# An Antibody Interface on a TFIIS-Type Domain Protein

The surface covered by this antibody Fv combines a hydrophobic helical face, exposed strands bearing aromatic and methionine side chains, neighbouring loops and an acidic C-terminal tail. It belongs to a TFIIS-type domain-containing protein from Bacillota, of which the sequence may represent a single domain.

Target sequence: MEVTDFKALQKWAELPKNIQELIVKNVFCPDCGMTTIVRYTLHNDKAGIVLKGKCKKCGHDVARFVEDE

Starting design: VH: QVQLQESGPGLVAPSQSLSITCTVSGFSLKYYTINWVRQPPGKGLEWLGMILPDDLTFYNSALKSRLSISKDNSKSQVFLKMNSLHTDDTARYYCARELKLIFKYWGQGTTLTVSS VL: DIVLTQSPASLSASVGETVTITCRASGNIDGLLAWYQQKQGKSPQLLVYYASNLADGVPSRFSGSGSGTQYSLKINSLQPEDFGSYYCQHHNVNQSTFGGGTKLEIK

Co-folded model of the target and the binder:
């Protein structure tokens, strides 16, 4: 994981580690379907966090939005 | 407060098409995925499909050819459409808001009867 | 696609008893499993998420457990208000499925 946005890191760190692991394993890749996101960066958003990185299976760019409560 | 409410035609003839609307309040459809679930009388829950914030959709593979989910963010409405209805489509239809892969908030459901 | 096999399909028990409902997945789901209670005529209500986390307001007599392909919901000291139907669910980024359900009747 590489950090792009400190506020995004703070939001991410508040999630329990097991929830973080579930989220990174449940990312959609157009080529592979469900995949794990790797080499990702964290980006702050008003309604949550965006993870941007690569599909573990094929290396395609993938992203996942993580909603605030 | 988060609320979802389904509305639909109630009674529809076989071979016709269905449109059910999920109206939401207390949150924006720009940020949350909405799932559709149905339950035939006396039977279990069956997932139908979902629409993501970016309008990407996924469907139950057994029903995919007959289903379409769309939304209008400005109206806070999600639409479930189903073609070629048959009596087995008689069910209570729910929408639910997803949060981190969990369906915490559900509508009350609306009943569809498919009968000649 | 993941298939969930839930058992038993129906169950009768007395107030005060302990019951266990099981849910078996056709493949590893890594604890991404929820349990719902449904009272007749009502919407499903979340009981447990991520296999073992109790949802807010759910009595501590409910508990979830399991990993891999095997999961269970346990209800200790059964109360009259616990009768109804119970469903397990697996939901991931592009698919969802429910178990067949368990109807719990109080003797």
């Amino acid at each position: 994981m590489e950090v792009t946005d400190f506020k995004a890191l703070q939001k991410w760190a508040e999630l329990p580690k097991n929830i973080q692991e579930l989220i990174v394993k449940n990312v959609f890749c157009p080529d592979c379907g469900m995949t794990t996101i790797v080499r990702y960066t964290l980006h702050n958003d008003k309604a949550g966090i965006v993870l941007k990185g690569k599909c573990k299976k094929c290396g395609h760019d993938v992203a996942r939005f993580v909603e605030d409560e | 407060q988060v609320q979802l409410q389904e509305s639909g035609p109630g009674l529809v003839a076989p071979s016709q098409s269905l449109s059910i609307t999920c109206t939401v309040s207390g949150f924006s459809l720009k940020y949350y995925t909405i799932n559709w679930v149905r339950q035939p009388p006396g039977k279990g829950l069956e997932w139908l499909g979902m629409i993501l914030p970016d309008d990407l959709t996924f469907y139950n593979s057994a029903l995919k050819s007959r289903l379409s989910i769309s939304k209008d963010n400005s109206k806070s409405q999600v639409f479930l459409k189903m073609n070629s209805l048959h009596t087995d489509d008689t069910a209570r239809y729910y929408c639910a808001r997803e949060l981190k892969l969990i369906f915490k908030y559900w509508g009350q459901g609306t009943t569809l009867t498919v009968s000649s | 696609d993941i298939v969930l096999t839930q058992s038993p399909a129906s169950l009768s028990a007395s107030v005060g008893e302990t019951v266990t409902i099981t849910c078996r997945a056709s493949g590893n789901i890594d604890g991404l499993l929820a349990w719902y209670q449904q009272k007749q005529g009502k919407s499903p209500q979340l009981l447990v998420y991520y296999a073992s986390n109790l949802a807010d307001g759910v009595p501590s007599r409910f508990s979830g457990s399991g990993s891999g392909t095997q999961y269970s919901l346990k209800i200790n000291s059964l109360q009259p208000e616990d009768f109804g139907s119970y469903y397990c669910q697996h939901h991931n980024v592009n698919q969802s499925t429910f178990g067949g359900g368990t109807k719990l009747e109080i003797k």

All structures and binding outcomes described here are computational predictions, not measurements. Binder residues are marked heavy or light, and all others belong to the target. Numbering runs sequentially along each chain and follows no antibody scheme. Each design is built on, and compared with, the best design so far.

## 1. Light V93M

Light Val93, in CDR-L3, nestles among target Asn26, Val27, Phe28 and Met34. Substituting methionine is predicted to weaken binding greatly. The longer side chain reaches Arg64 but loses Phe28, suggesting that compact valine fits this site more closely. Valine stays.

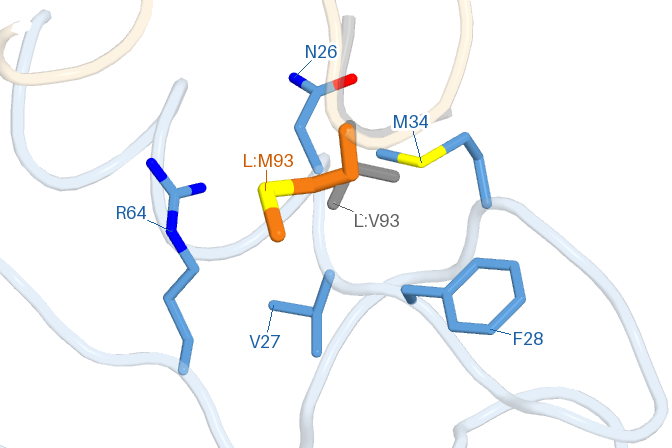
Light V93M, with the old side chain gray, the new one orange, and target Asn26, Val27, Phe28, Met34 and Arg64 blue. The close-ups each come from a single predicted structure, whose polar contacts are dashed; the description keeps to bonds found in a majority of the models.

## 2. Light D30Y

Tyrosine replaces light Asp30, a CDR-L1 residue that only grazes target Leu22. The design ranks worse and is set aside. Although light Leu32 now rests against Asn26, the tyrosine merely brushes Leu22 and Met34, so its ring probably buries too little surface to be useful.

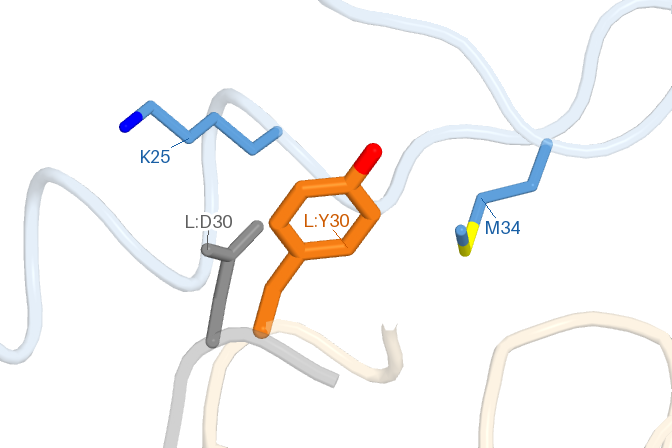
Light D30Y beside target Lys25 and Met34.

## 3. Heavy K104R and light N92L

Heavy Lys104, salt-bridged to target Glu69, becomes arginine, while light Asn92, lying against Met34, becomes leucine. The modelled interface deteriorates severely, and neither substitution is kept. No reliable bound arrangement emerges, so contacts cannot show whether the bulkier cation or the lost amide is responsible.

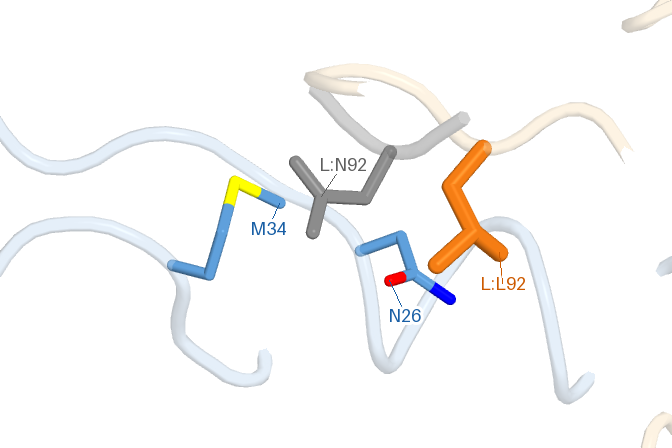
Light N92L with target Asn26 and Met34.

## 4. Heavy K100R and light N92F

Heavy Lys100, in CDR-H3, touches target Leu15 and Val66 and hydrogen-bonds with Glu67. It becomes arginine, and light Asn92, beside Met34, becomes phenylalanine. The pair is predicted to bind more weakly and is dropped.

Arginine keeps the hydrogen bonds, trades Leu15 for packing against Glu67, and forms a salt bridge with Glu69. Phenylalanine touches Asn26 as well as Met34, and heavy Tyr31 gains Lys46. These added contacts do not explain the decline, which cannot be assigned to either substitution alone.

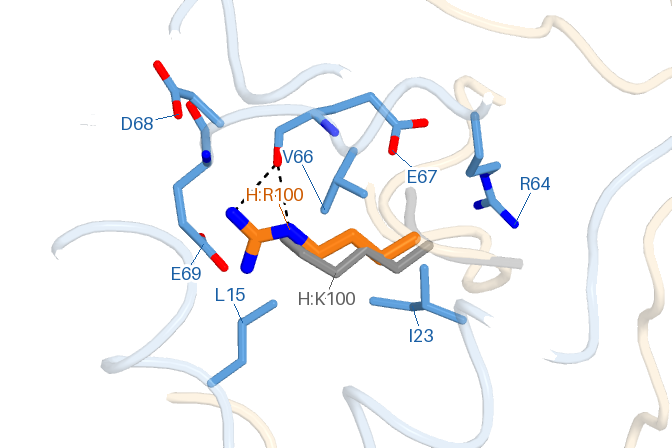
Heavy K100R among target Leu15, Val66, Glu67 and Glu69.

## 5. Heavy L101Q

Glutamine takes the place of heavy Leu101, which leans on target Asn26 from CDR-H3. This is predicted to be highly damaging, and leucine is retained. The complex cannot be modelled with confidence, so any explanation is tentative, but a longer, flexible amide may be hard to accommodate with its hydrogen bonds satisfied.

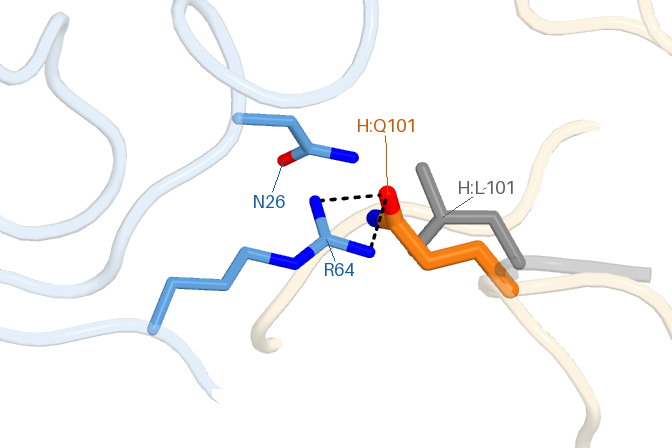
Heavy L101Q near target Asn26 and Arg64.

## 6. Heavy L99Y with light Y50D, N92Y and N94F

Heavy Leu99 contacts target Glu67 and Glu69, and light Tyr50 covers the helical Ile19 and Leu22. Light Asn92 meets Met34, while light Asn94 skims Phe28, Gly33 and Met34. With all four substituted, the design ranks far worse and is discarded.

Its placement on the target is uncertain. Putting aspartate against a hydrophobic helix is a plausible cost, as is crowding by the new rings, but these effects cannot be separated.

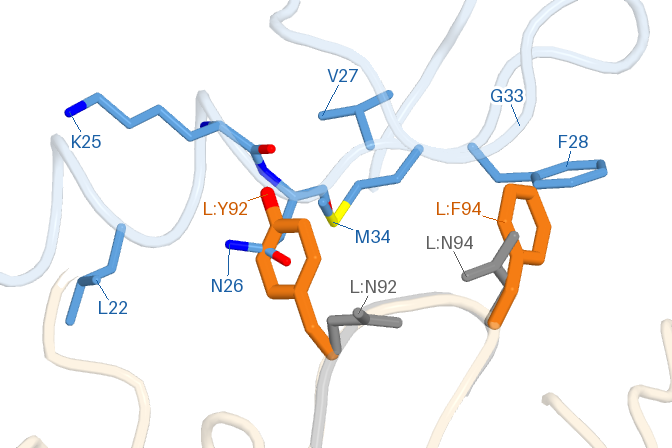
Light N92Y and N94F, laid onto the earlier design's pose, near target Asn26, Phe28, Gly33 and Met34.

## 7. Heavy L56F

In CDR-H2, heavy Leu56 sits against target Phe28. Phenylalanine here is predicted to weaken binding, so leucine remains. The new ring still meets Phe28 but finds no further partner. With heavy Phe58 already on that residue, an aliphatic neighbour may fit more easily than another aromatic one.

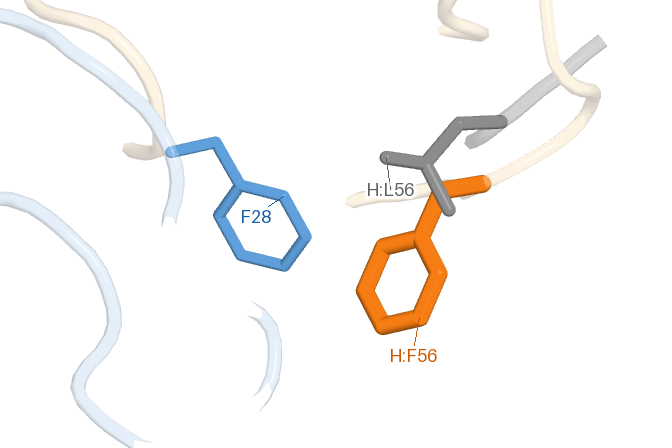
Heavy L56F against target Phe28.

## 8. Heavy K100Y

Tyrosine replaces heavy Lys100, the residue that touches target Leu15 and Val66 and hydrogen-bonds with Glu67. Predicted binding is much weaker, and the substitution is rejected. There is no dependable structure to inspect, but a rigid, neutral ring is probably a poor substitute for a flexible cation beside the acidic tail.

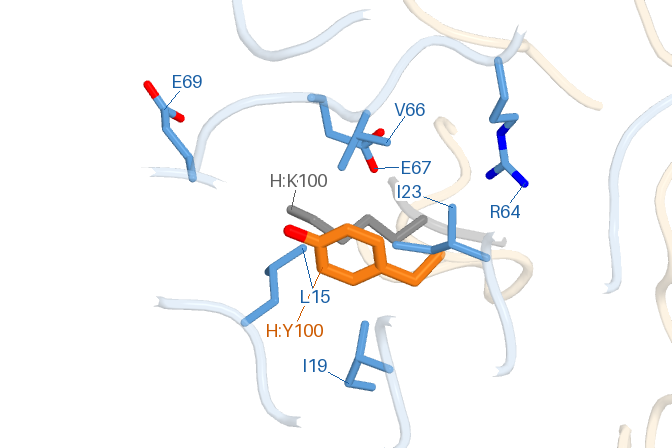
Heavy K100Y with target Leu15, Ile23, Val66 and Glu67.

## 9. Heavy Y31W

Heavy Tyr31, in CDR-H1, lies over target Ala47 and Phe65. With tryptophan in its place, the modelled interface deteriorates, and tyrosine is kept. The indole preserves those contacts and extends to Asp45, where it may shield the carboxylate from water without offering a compensating charge.

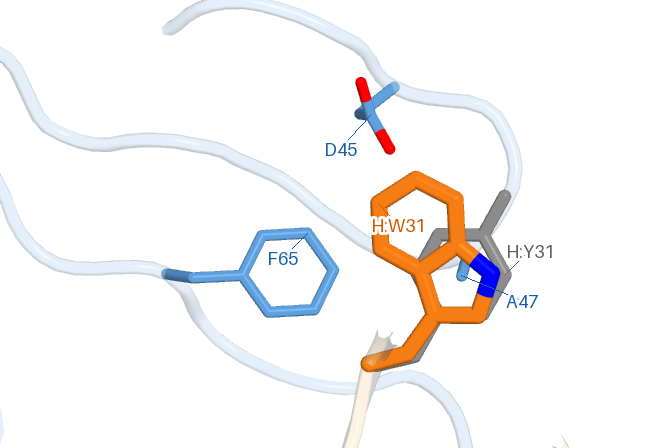
Heavy Y31W beside target Asp45, Ala47 and Phe65.

## 10. Light N92S

Light Asn92, the CDR-L3 neighbour of target Met34, is shortened to serine. The design ranks worse and is not carried forward. Serine also touches Met34, so the contacts leave the difference unexplained.

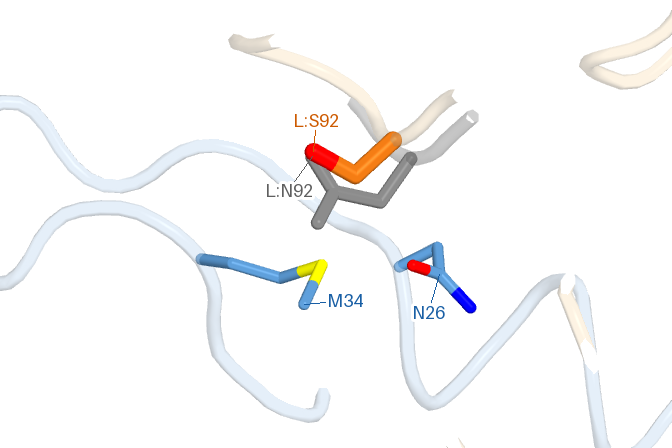
Light N92S with target Asn26 and Met34.

## 11. Light D30W and V93D

Tryptophan replaces light Asp30, at the fringe of target Leu22, and aspartate replaces light Val93, amid Asn26, Val27, Phe28 and Met34. Together they are predicted to be severely damaging, and both are dropped. The model settles on no convincing complex. Burying a charge in the largely nonpolar valine site is a likely penalty, although tryptophan may contribute.

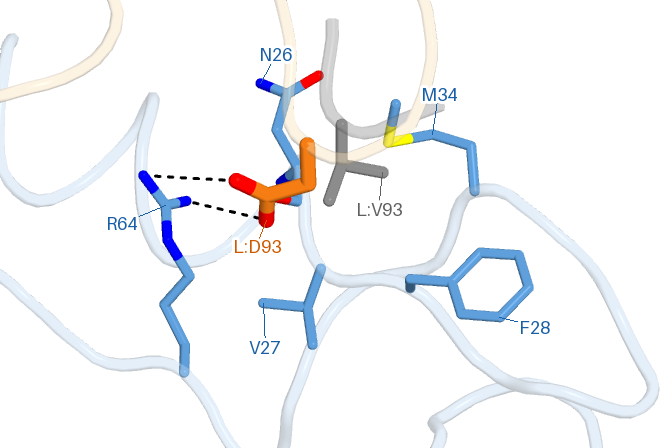
Light V93D among target Asn26, Val27, Phe28, Met34 and Arg64.

## 12. Light L32M

Light Leu32, in CDR-L1, makes only glancing contact with target Asn26. Methionine is predicted to be tolerated, leaving the ranking about the same. It settles against Leu22, apparently exchanging one modest contact for another. The starting sequence remains the best design so far.

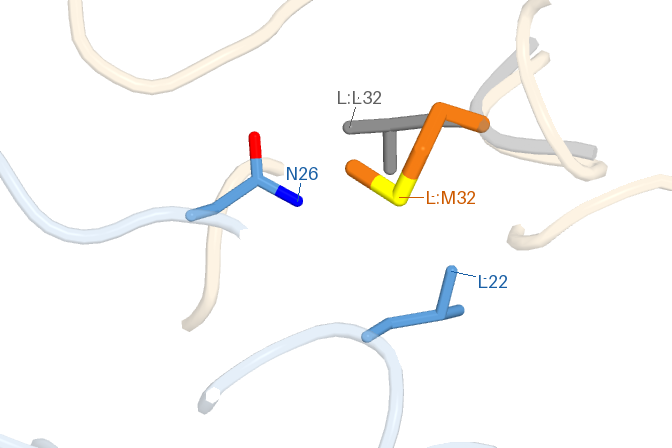
Light L32M near target Leu22 and Asn26.

## 13. Heavy P53R and light N94M

Heavy Pro53, in CDR-H2, has no lasting contact with the target and becomes arginine. Light Asn94, which skims Phe28, Gly33 and Met34, becomes methionine. The combination is predicted to strengthen binding and becomes the best design so far.

Arginine forms a salt bridge with Asp45 and lies against Phe65, while methionine packs onto the patch that asparagine only approached. Charge pairing and hydrophobic burial could both help, though their shares are unknown. The gain comes despite heavy Glu98 now sitting near the like-charged target Glu67.

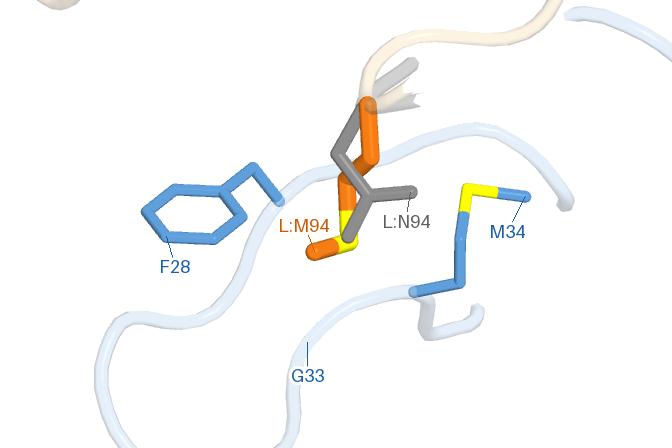
Light N94M over target Phe28, Gly33 and Met34.

## 14. Heavy L52V, K100R and F103I with light Q95R

Of these positions, only heavy Lys100 consistently engages the target, through Leu15, Val66 and Glu67. Heavy Leu52, heavy Phe103 and light Gln95 make no persistent contact. The design is predicted to bind more tightly, and all four substitutions are carried forward.

Heavy Arg100 packs against Val66 and Glu67, keeps the hydrogen bonds and gives up Leu15. The other new residues still lack steady contacts, but might adjust loop shape or chain pairing. Heavy K100R also appears in the lower-ranked design 4, so it cannot be credited on its own.

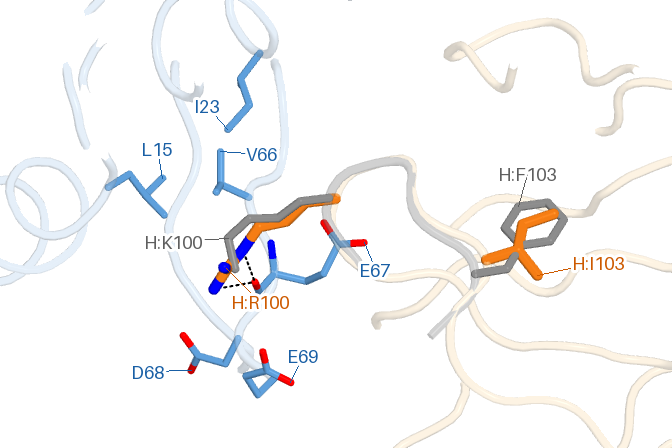
Heavy K100R and F103I with target Leu15, Val66, Glu67 and Glu69.

## 15. Heavy L101T

Heavy Leu101, resting on target Asn26, becomes threonine. The modelled interface improves, and the substitution is kept.

Threonine hydrogen-bonds to Asn26. Around it, light Leu32 closes onto Asn26, while light Val93 gains a backbone hydrogen bond to that residue and packs against Arg64. Given the result with glutamine in design 5, albeit in an earlier background, polarity alone seems insufficient. A short side chain probably positions its hydroxyl well while letting the light chain approach.

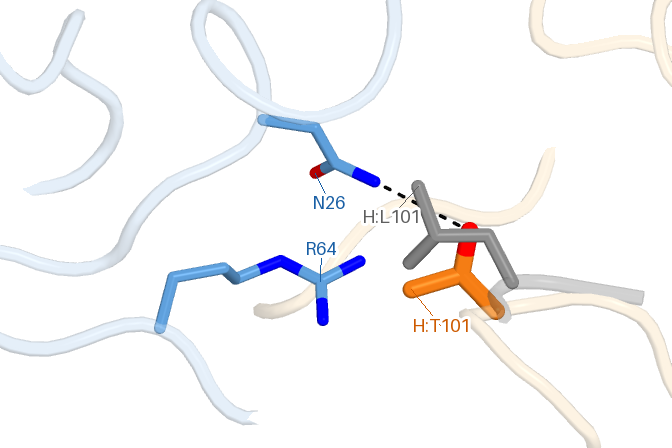
Heavy L101T beside target Asn26 and Arg64.

## What the predictions favor

Design 15 is the best overall and ranks far better than the start, with a confidently predicted interface. It carries heavy L52V, P53R, K100R, L101T and F103I, together with light N94M and Q95R.

Final design: VH: QVQLQESGPGLVAPSQSLSITCTVSGFSLKYYTINWVRQPPGKGLEWLGMIVRDDLTFYNSALKSRLSISKDNSKSQVFLKMNSLHTDDTARYYCARELRTIIKYWGQGTTLTVSS VL: DIVLTQSPASLSASVGETVTITCRASGNIDGLLAWYQQKQGKSPQLLVYYASNLADGVPSRFSGSGSGTQYSLKINSLQPEDFGSYYCQHHNVMRSTFGGGTKLEIK

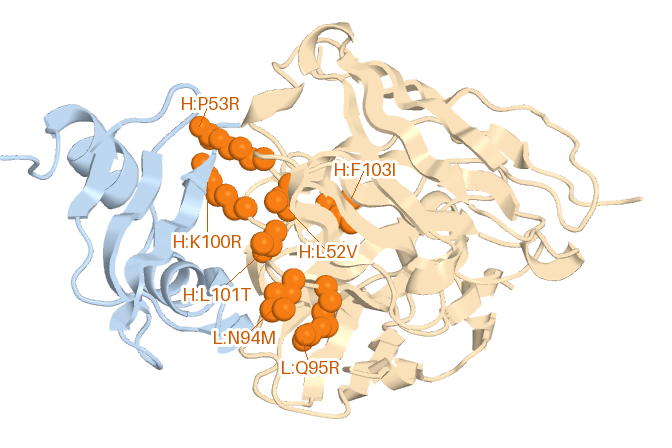
The final complex, with the target pale blue, the binder pale orange and side chains that differ from the start as orange spheres.

Over target Phe28 and Met34, the predictions favor closely fitted nonpolar side chains: heavy Leu56 and Phe58, and light Val93 and Met94, with asparagine retained at light 92. Light Tyr50 and Leu32 cover the hydrophobic helix, and heavy Tyr31 and Tyr32 cover the Ala47 loop. Target Asn26 is best served by a short hydrogen-bonding partner, heavy Thr101.

Near the target's acidic residues, the favored designs supply cations and hydrogen bonds. Heavy Arg53 pairs with Asp45, lysine or arginine at heavy 100 engages the Glu67 backbone, and heavy Lys104 and Tyr105 meet Glu69, with heavy Leu99 packed alongside. Support for heavy Arg53 and light Met94 is joint, as it is for the substitutions of design 14.

The predictions disfavor a longer or, less certainly, charged residue at light 93, glutamine at heavy 101, and new or larger rings at light 30 and heavy 31, 56 and 100. On this surface, they favor matched length and chemistry over added bulk.